Antibody Fv mutants against cold shock-like protein CspA

The target is cold shock-like protein CspA from Pseudomonadota, a member of a family of small nucleic acid-binding proteins. The site is a β-sheet face rich in aromatic side chains, together with adjoining loops that carry several charges.

Target sequence: MPSGTVKWFNDAKGFGFIQPDGGGPDAFAHFSAIQAEGFKTLKEGARVEFELAEGAKGVMATNIRPSNDNTTSPPAPSSPAPETGL

Starting Fv: VH: QVQLQQSGPRLVRPSQTLSLTCAISGDSDSNVIDEYSWIRQSPSRGLEWLGRTFYVLVWRDDYAVSVKSRITVNPDTSRNQFTLQLNSVTPEDTALYYCARESYDYLTSELTKSYWGQGTLVTVSS VL: QSALTQPASVSGSPGQSITISCTGTSSDDIRIDYVSWYQQHPDKAPKVLLYEVSKRLSGVSSRFSGSKSGNTASLTISGLQAEDQADYHCSSYDSGRLLVFGGGTKLTVL

Predicted starting complex, target first:
């Protein structure tokens, strides 16, 4: 049920943040929580599903996997989304 | 200003544990992720990153493969310091040891600050 | 052997520009997009100049610039000054997200 958009992900460090749909604080995303084969990473702007866990300094995403609720195929005509802020 | 002050022994016997402390004076910025690292330098190998620890919801560690079985980097937030423990040393661990704290902006992941200690020359010899 | 290769030494005269290269063994093994550059004067700790190839840390002179092409990052020092005489190191991350340093380059200002 929880889904959101990757706000940013530092590929070298292996962590970033997901902005949940429906508001609330950004959720921390560590590469070890990503369900992917091969090199585990996320792309800024990607749609993901995840589970939330509460940590001492905020909300953490676990079991992170791709979502296709907003994805079109072939690749959507995307630009830096006009309504997404950084 | 932030300063990193290192302390620890200059001579360690083979097979013993090398322990170094890095004390940090000054506060961390808000909205950053701080990484606490140890790096060593020798004429034969140059700079060699040993490992880091950092806190994001939990403490996380990364260690160089060459020392992973022998190294621990421990934070001590109550004393604003962190330590290196390197077990079972040999003469090949003789080096100048540096500690470092590097700060990354929470929102952009960009490096904002980098502070290094003064260095501690450690000799491993009988 | 380091996974990042630098020339052992370079030299230049005051006012000239010089370039120091940092080459990865393979793009799959080293993330060249995340190269950092350090300056180290004798008996001093390294000091970060650049990160992520070309971004200057606050307070670093614009005489220091960085670029990449293929699997090679480059540090360029323009308007060379006597105080630029130092060792220069590059670093980046391997595929396991572990930091690796290059072998270092001694810059001599003649």
């Amino acid at each position: 049920m929880p889904s959101g958009t990757v706000k940013w992900f530092n590929d070298a460090k292996g962590f970033g943040f997901i902005q949940p749909d429906g508001g609330g604080p950004d959720a921390f995303a560590h590469f070890s929580a990503i369900q992917a084969e091969g090199f585990k990473t996320l792309k800024e702007g990607a749609r993901v599903e995840f589970e939330l866990a509460e940590g001492a300094k905020g909300v953490m995403a676990t079991n992170i996997r791709p979502s296709n609720d907003n994805t079109t195929s072939p690749p959507a005509p995307s630009s830096p989304a006009p309504e997404t802020g950084l | 200003q932030v300063q990193l002050q290192q302390s620890g022994p200059r001579l360690v016997r083979p097979s013993q544990t090398l322990s170094l402390t890095c004390a940090i004076s000054g506060d961390s910025d808000s909205n950053v992720i701080d990484e606490y690292s140890w790096i060593r330098q020798s004429p034969s190998r140059g700079l060699e990153w040993l490992g880091r620890t950092f806190y994001v919801l939990v403490w996380r560690d990364d260690y160089a493969v060459s020392v992973k079985s022998r190294i621990t980097v421990n934070p001590d937030t109550s004393r604003n310091q962190f330590t290196l423990q390197l077990n079972s040393v040999t003469p090949e661990d003789t080096a100048l040891y540096y500690c470092a704290r590097e700060s990354y902006d929470y929102l952009t992941s960009e490096l904002t600050k980098s502070y290094w200690g003064q260095g501690t020359l450690v000799t491993v010899s009988s | 052997q380091s996974a990042l290769t630098q020339p052992a030494s370079v030299s230049g005269s005051p006012g000239q520009s010089i370039t120091i290269s940092c080459t990865g063994t393979s793009s799959d093994d080293i993330r060249i997009d995340y190269v950092s550059w350090y300056q180290q004067h004798p008996d001093k700790a390294p000091k970060v100049l650049l990160y992520e190839v070309s971004k200057r840390l606050s307070g670093v002179s614009s005489r220091f610039s960085g670029s990449k092409s293929g699997n090679t990052a480059s540090l360029t020092i323009s308007g060379l000054q006597a105080e630029d005489q130092a060792d220069y190191h590059c670093s980046s991350y391997d595929s396991g997200r572990l930091l690796v340093f290059g072998g270092g380059t001694k810059l001599t200002v003649l």

Binder residues are labelled heavy or light, and numbering is sequential along each chain, without an antibody numbering scheme. All structures and outcomes here are computed, so they are plausible predictions that no measurement has confirmed.

1. Heavy S109G removes a CDR-H3 side chain that rests against target Trp8 and Asn10 and hydrogen-bonds to the latter. The mutant is predicted to bind better than the start and becomes the current lead. Glycine only grazes target Trp8, so contacts do not explain the gain; the loop may benefit from greater backbone freedom.

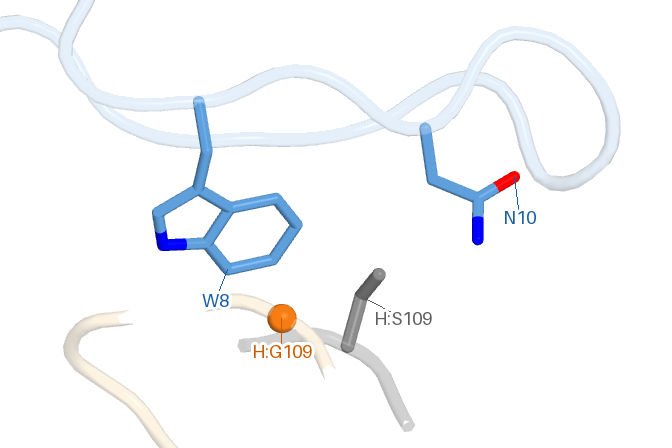
Heavy S109G beside target Trp8 and Asn10, with the old side chain in gray, the new residue in orange and the target in blue. Here and below, any dashes link polar atoms that lie close in one sampled model; only those that persist from model to model count as bonds in the text.

2. Heavy Y55L replaces a CDR-H2 tyrosine that lies against target Lys57. The edit is computed to be neutral and is not kept. Leucine hardly reaches that lysine, which suggests the contact contributes little.

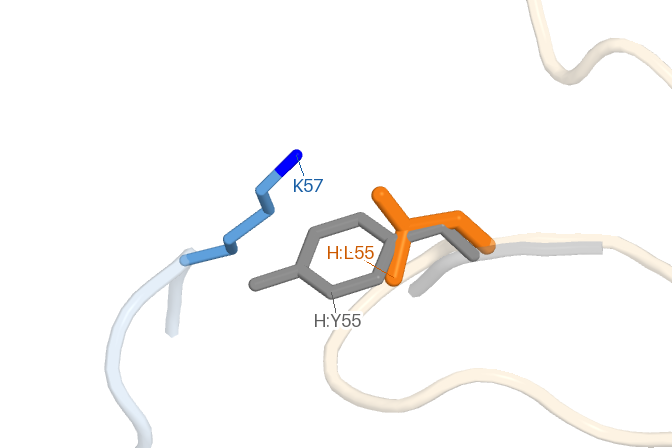
Heavy Y55L beside target Lys57.

3. Heavy G109S/light Y93L restores serine where glycine skims target Trp8, and replaces a CDR-L3 ring that contacts target Ala12 and Lys13. The pair is expected to hurt and is dropped. The pose shifts, leaving the serine just touching target Asn10 and the leucine just touching target Ala12. Light Arg31 loses its salt bridge to target Asp11, and light Arg97 its contact with target Ala12. Given the first mutant, serine probably explains some of the loss.

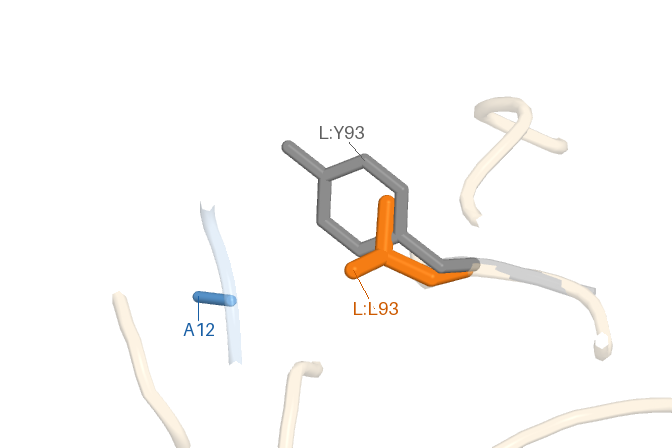
Light Y93L beside target Ala12, with the old binder laid onto the new pose.

4. Heavy Y106L alters a CDR-H3 residue that leans on target Phe17 and makes a backbone hydrogen bond to target Trp8. Predicted binding is about the same, and the current lead stands. Leucine keeps both interactions, so neither appears to require a ring.

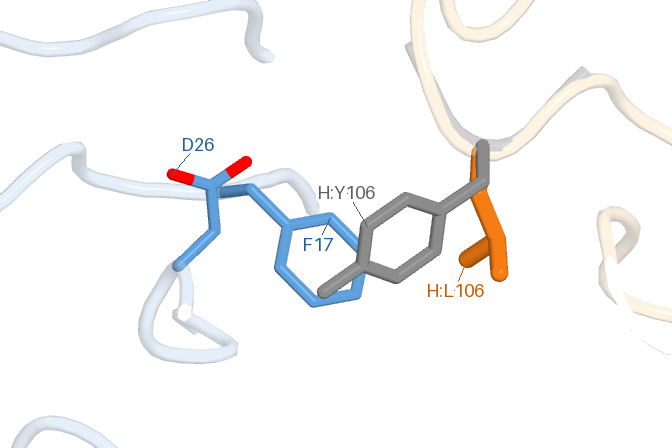
Heavy Y106L with target Phe17 and Asp26.

5. Heavy Y104F/light R97N removes the hydroxyl from a tyrosine that touches and hydrogen-bonds to target Lys13, and replaces a CDR-L3 arginine. That arginine hydrogen-bonds to the backbone of target Asp11 and Lys40 while lying against Ala12, Gly14, Phe31 and Phe39. The mutant is far inferior by the score and is discarded. No reliable pose emerges. Asparagine is probably too short to do the arginine's job, although the two edits are not separated here.

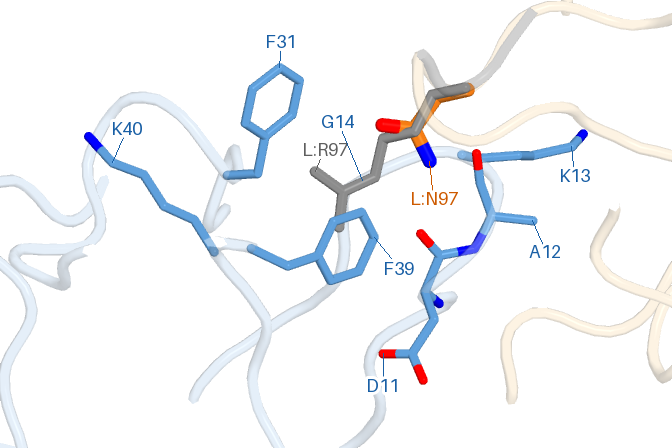
Light R97N laid onto the earlier pose, with target Asp11, Phe31, Phe39 and Lys40.

6. Heavy Y106R/L107S changes CDR-H3 neighbours that both make backbone hydrogen bonds to target Trp8, with the tyrosine also touching target Phe17. The combination is computed to be favorable, and both edits join the current lead. Arginine preserves the tyrosine's contacts, while serine loses the hydrogen bond and only brushes target Lys7 and Trp8. Arginine may suit this aromatic face through cation–π attraction, but this mutant alone cannot assign credit.

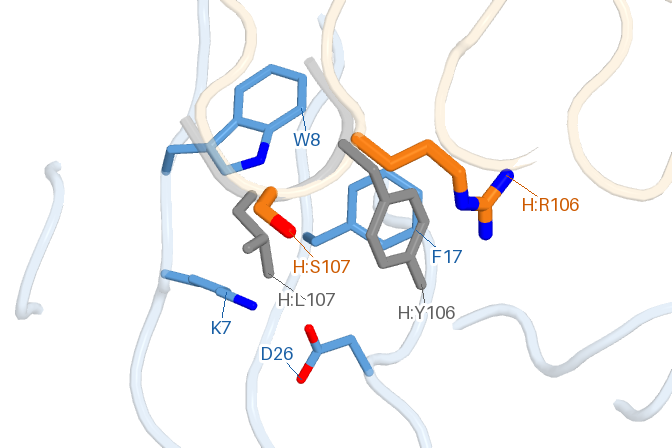
Heavy Y106R/L107S with target Lys7, Trp8, Phe17 and Asp26.

7. Heavy Y104W enlarges the CDR-H3 ring that contacts and hydrogen-bonds to target Lys13. It is expected to make little difference, so tyrosine stays. Tryptophan still lies against the lysine but lacks the hydrogen bond, suggesting that the bond is dispensable or that the larger ring compensates.

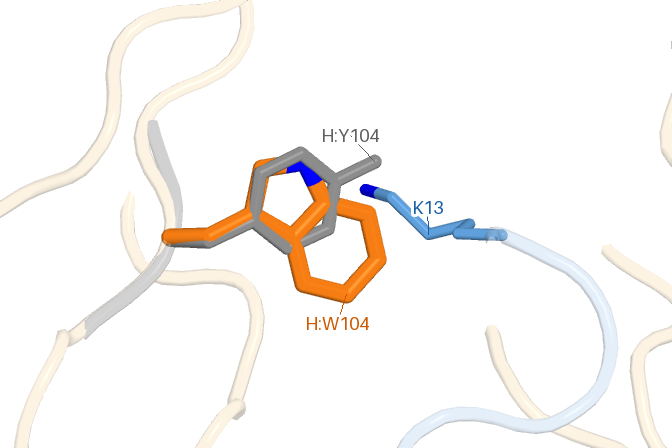
Heavy Y104W beside target Lys13, with the old binder laid onto the new pose.

8. Heavy G109F/light R97N adds bulk where glycine grazes target Trp8, and replaces the arginine that links the backbone of target Asp11 and Lys40. This mutant is predicted to bind far worse and is set aside. Its placement on the target is uncertain. The edit shared with mutant 5 points to the lost arginine, though phenylalanine could also crowd CDR-H3.

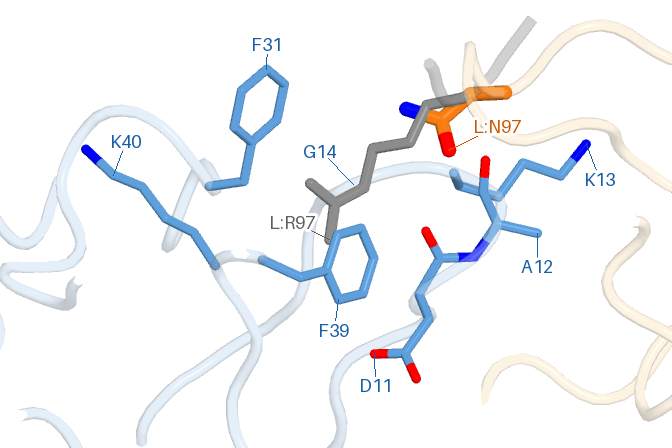
Light R97N with target Asp11 to Gly14, Phe31, Phe39 and Lys40.

9. Heavy E35K/light Y93I reverses a CDR-H1 charge that forms a salt bridge with target Lys13, and removes the ring against target Ala12 and Lys13. The result is computed to be strongly unfavorable, and neither edit is kept. There is no dependable pose from which to read contacts. Repulsion between the new lysine and target Lys13 is a plausible cause, perhaps compounded by loss of the ring.

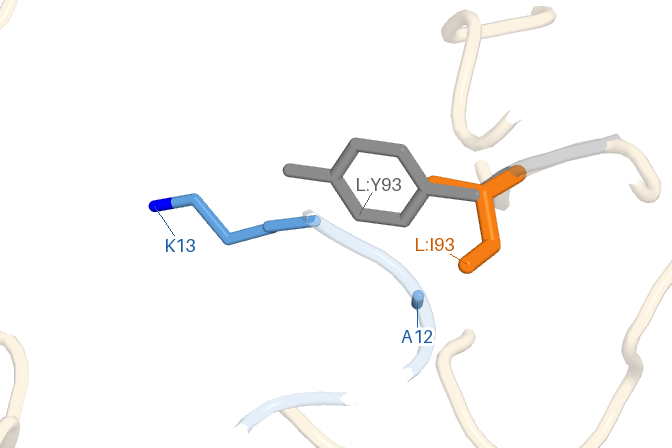
Light Y93I laid onto the earlier pose, with target Ala12 and Lys13.

10. Heavy V56I/S107E edits a CDR-H2 valine that contacts target Phe17 and Phe28, and the serine that skims target Lys7 and Trp8. By the score, the mutant is level with the current lead, which remains in place. Isoleucine meets target Phe15 and Phe28. Glutamate gains a salt bridge to target Lys7 and a backbone hydrogen bond to Trp8, but sits near target Asp26, whose like charge may cancel the benefit.

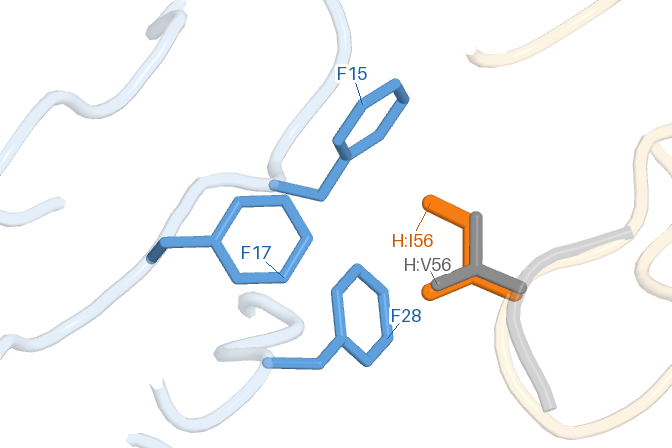
Heavy V56I with target Phe15, Phe17 and Phe28, the old binder laid onto the new pose.

11. Heavy R106Y returns tyrosine to the position where arginine touches target Phe17 and makes a backbone hydrogen bond to target Trp8. The reversal is expected to hurt, so arginine is retained. Tyrosine makes the same contacts, which leaves the difference unexplained, but this single edit supports arginine's role in mutant 6. Since leucine and tyrosine fare alike, positive charge may be what matters, perhaps through attraction to target Phe17 or Asp26.

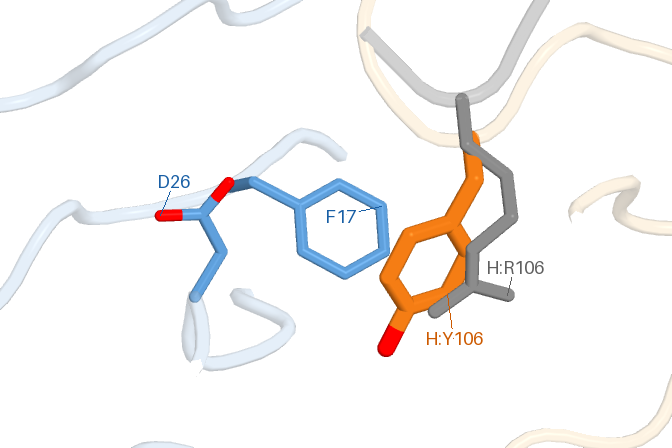
Heavy R106Y with target Phe17 and Asp26.

12. Heavy L57Y replaces a CDR-H2 leucine lying along target Lys57, Gly58, Val59 and Met60. No clear change in binding is predicted, and leucine stays. Tyrosine contacts target Phe28, Val59 and Met60, and heavy Val58 also reaches that methionine. One set of contacts seems to be traded for another of similar value.

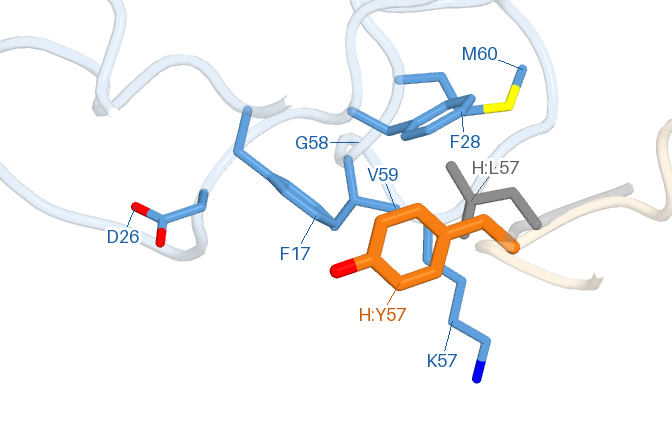
Heavy L57Y with target Phe28 and Lys57 to Met60.

13. Light Y34S/R97W shrinks a CDR-L1 tyrosine that covers target Asn10, Asp11 and Ala12, and substitutes a bulky ring for the arginine beside target Phe31 and Phe39. The pair is expected to hurt greatly and is not carried forward. The complex cannot be modelled with confidence. Tryptophan probably cannot reproduce the arginine's hydrogen bonds to the target backbone, and the missing tyrosine may add to the loss.

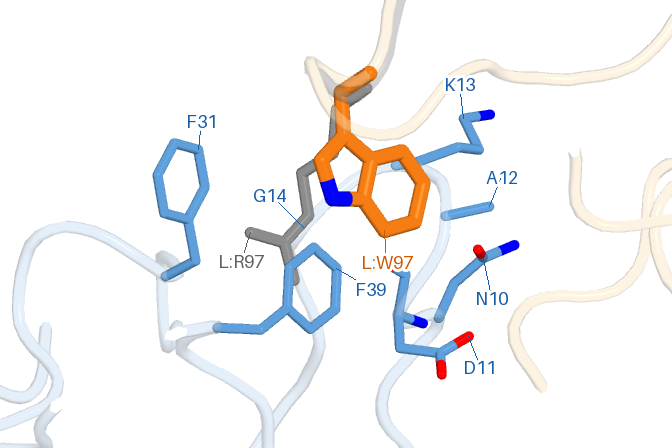
Light R97W laid onto the earlier pose, with target Asn10 to Gly14, Phe31 and Phe39.

14. Light R97G deletes the side chain that hydrogen-bonds to target Asp11 and Lys40 and rests on target Ala12, Lys13, Gly14, Phe31 and Phe39. The mutant is inferior by the score and is dropped. Glycine scarcely touches target Ala12, and the Fv shifts: heavy Val56 leaves target Phe17, and heavy Tyr104 loses its hydrogen bond to target Lys13. This isolates the arginine's value and suggests that it holds the wider interface in position.

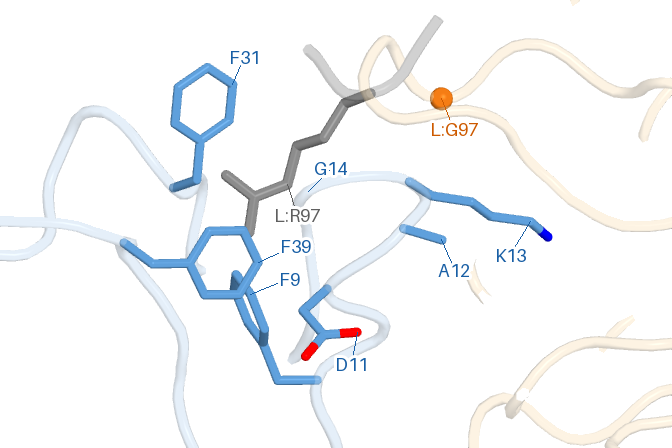
Light R97G with target Phe9, Asp11 to Gly14, Phe31 and Phe39.

15. Heavy R60Y replaces a CDR-H2 arginine that sits against target Phe28 and His30. The mutant is predicted to bind better and becomes the current lead. Tyrosine keeps both partners, while heavy Val56 loses contact with target Phe17 and light Tyr34 no longer packs against target Asp11. The contacts alone do not explain the gain, but a neutral ring may fit these two aromatic residues better than a flexible, charged chain.

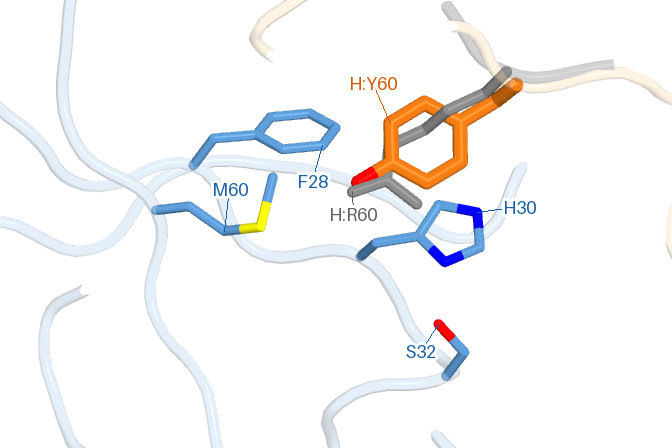
Heavy R60Y with target Phe28, His30, Ser32 and Met60.

The best design is mutant 15, which carries heavy R60Y/Y106R/L107S/S109G with an unchanged light chain. It is predicted to bind far better than the start, and its interface is modelled with confidence.

Final Fv: VH: QVQLQQSGPRLVRPSQTLSLTCAISGDSDSNVIDEYSWIRQSPSRGLEWLGRTFYVLVWYDDYAVSVKSRITVNPDTSRNQFTLQLNSVTPEDTALYYCARESYDRSTGELTKSYWGQGTLVTVSS VL: QSALTQPASVSGSPGQSITISCTGTSSDDIRIDYVSWYQQHPDKAPKVLLYEVSKRLSGVSSRFSGSKSGNTASLTISGLQAEDQADYHCSSYDSGRLLVFGGGTKLTVL

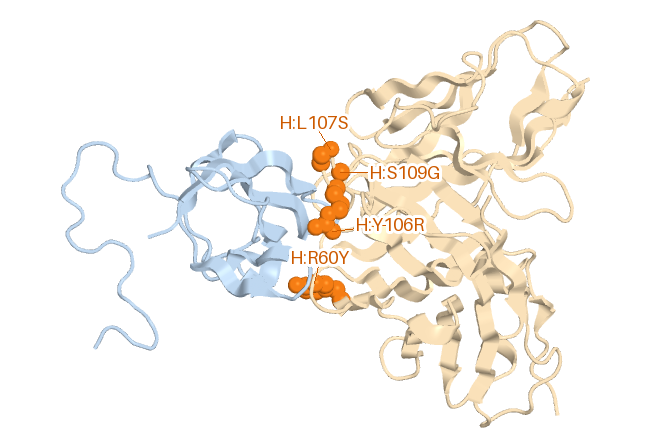
The final complex, with the target in pale blue, the binder in pale orange and the side chains that differ from the start as orange spheres.

The predictions favor a binder that holds the target's Asp11 to Lys13 loop while covering the aromatic face beside it. At the loop, light Arg97 supplies a long side chain that donates hydrogen bonds to the target backbone. An acid at heavy 35 and tyrosines at light 34 and 93 also appear useful, although the evidence comes only from paired edits. Heavy 104 accepts tyrosine or tryptophan against target Lys13.

On the aromatic face, the predictions favor arginine at heavy 106 by target Phe17, tyrosine at heavy 60 by target Phe28 and His30, and glycine at heavy 109 by target Trp8. Heavy 55 to 57 tolerate the hydrophobic and aromatic exchanges tried. The computed outcomes argue against replacing light Arg97 and, less certainly, against positive charge at heavy 35, bulk at heavy 109 or smaller side chains at light 34 and 93.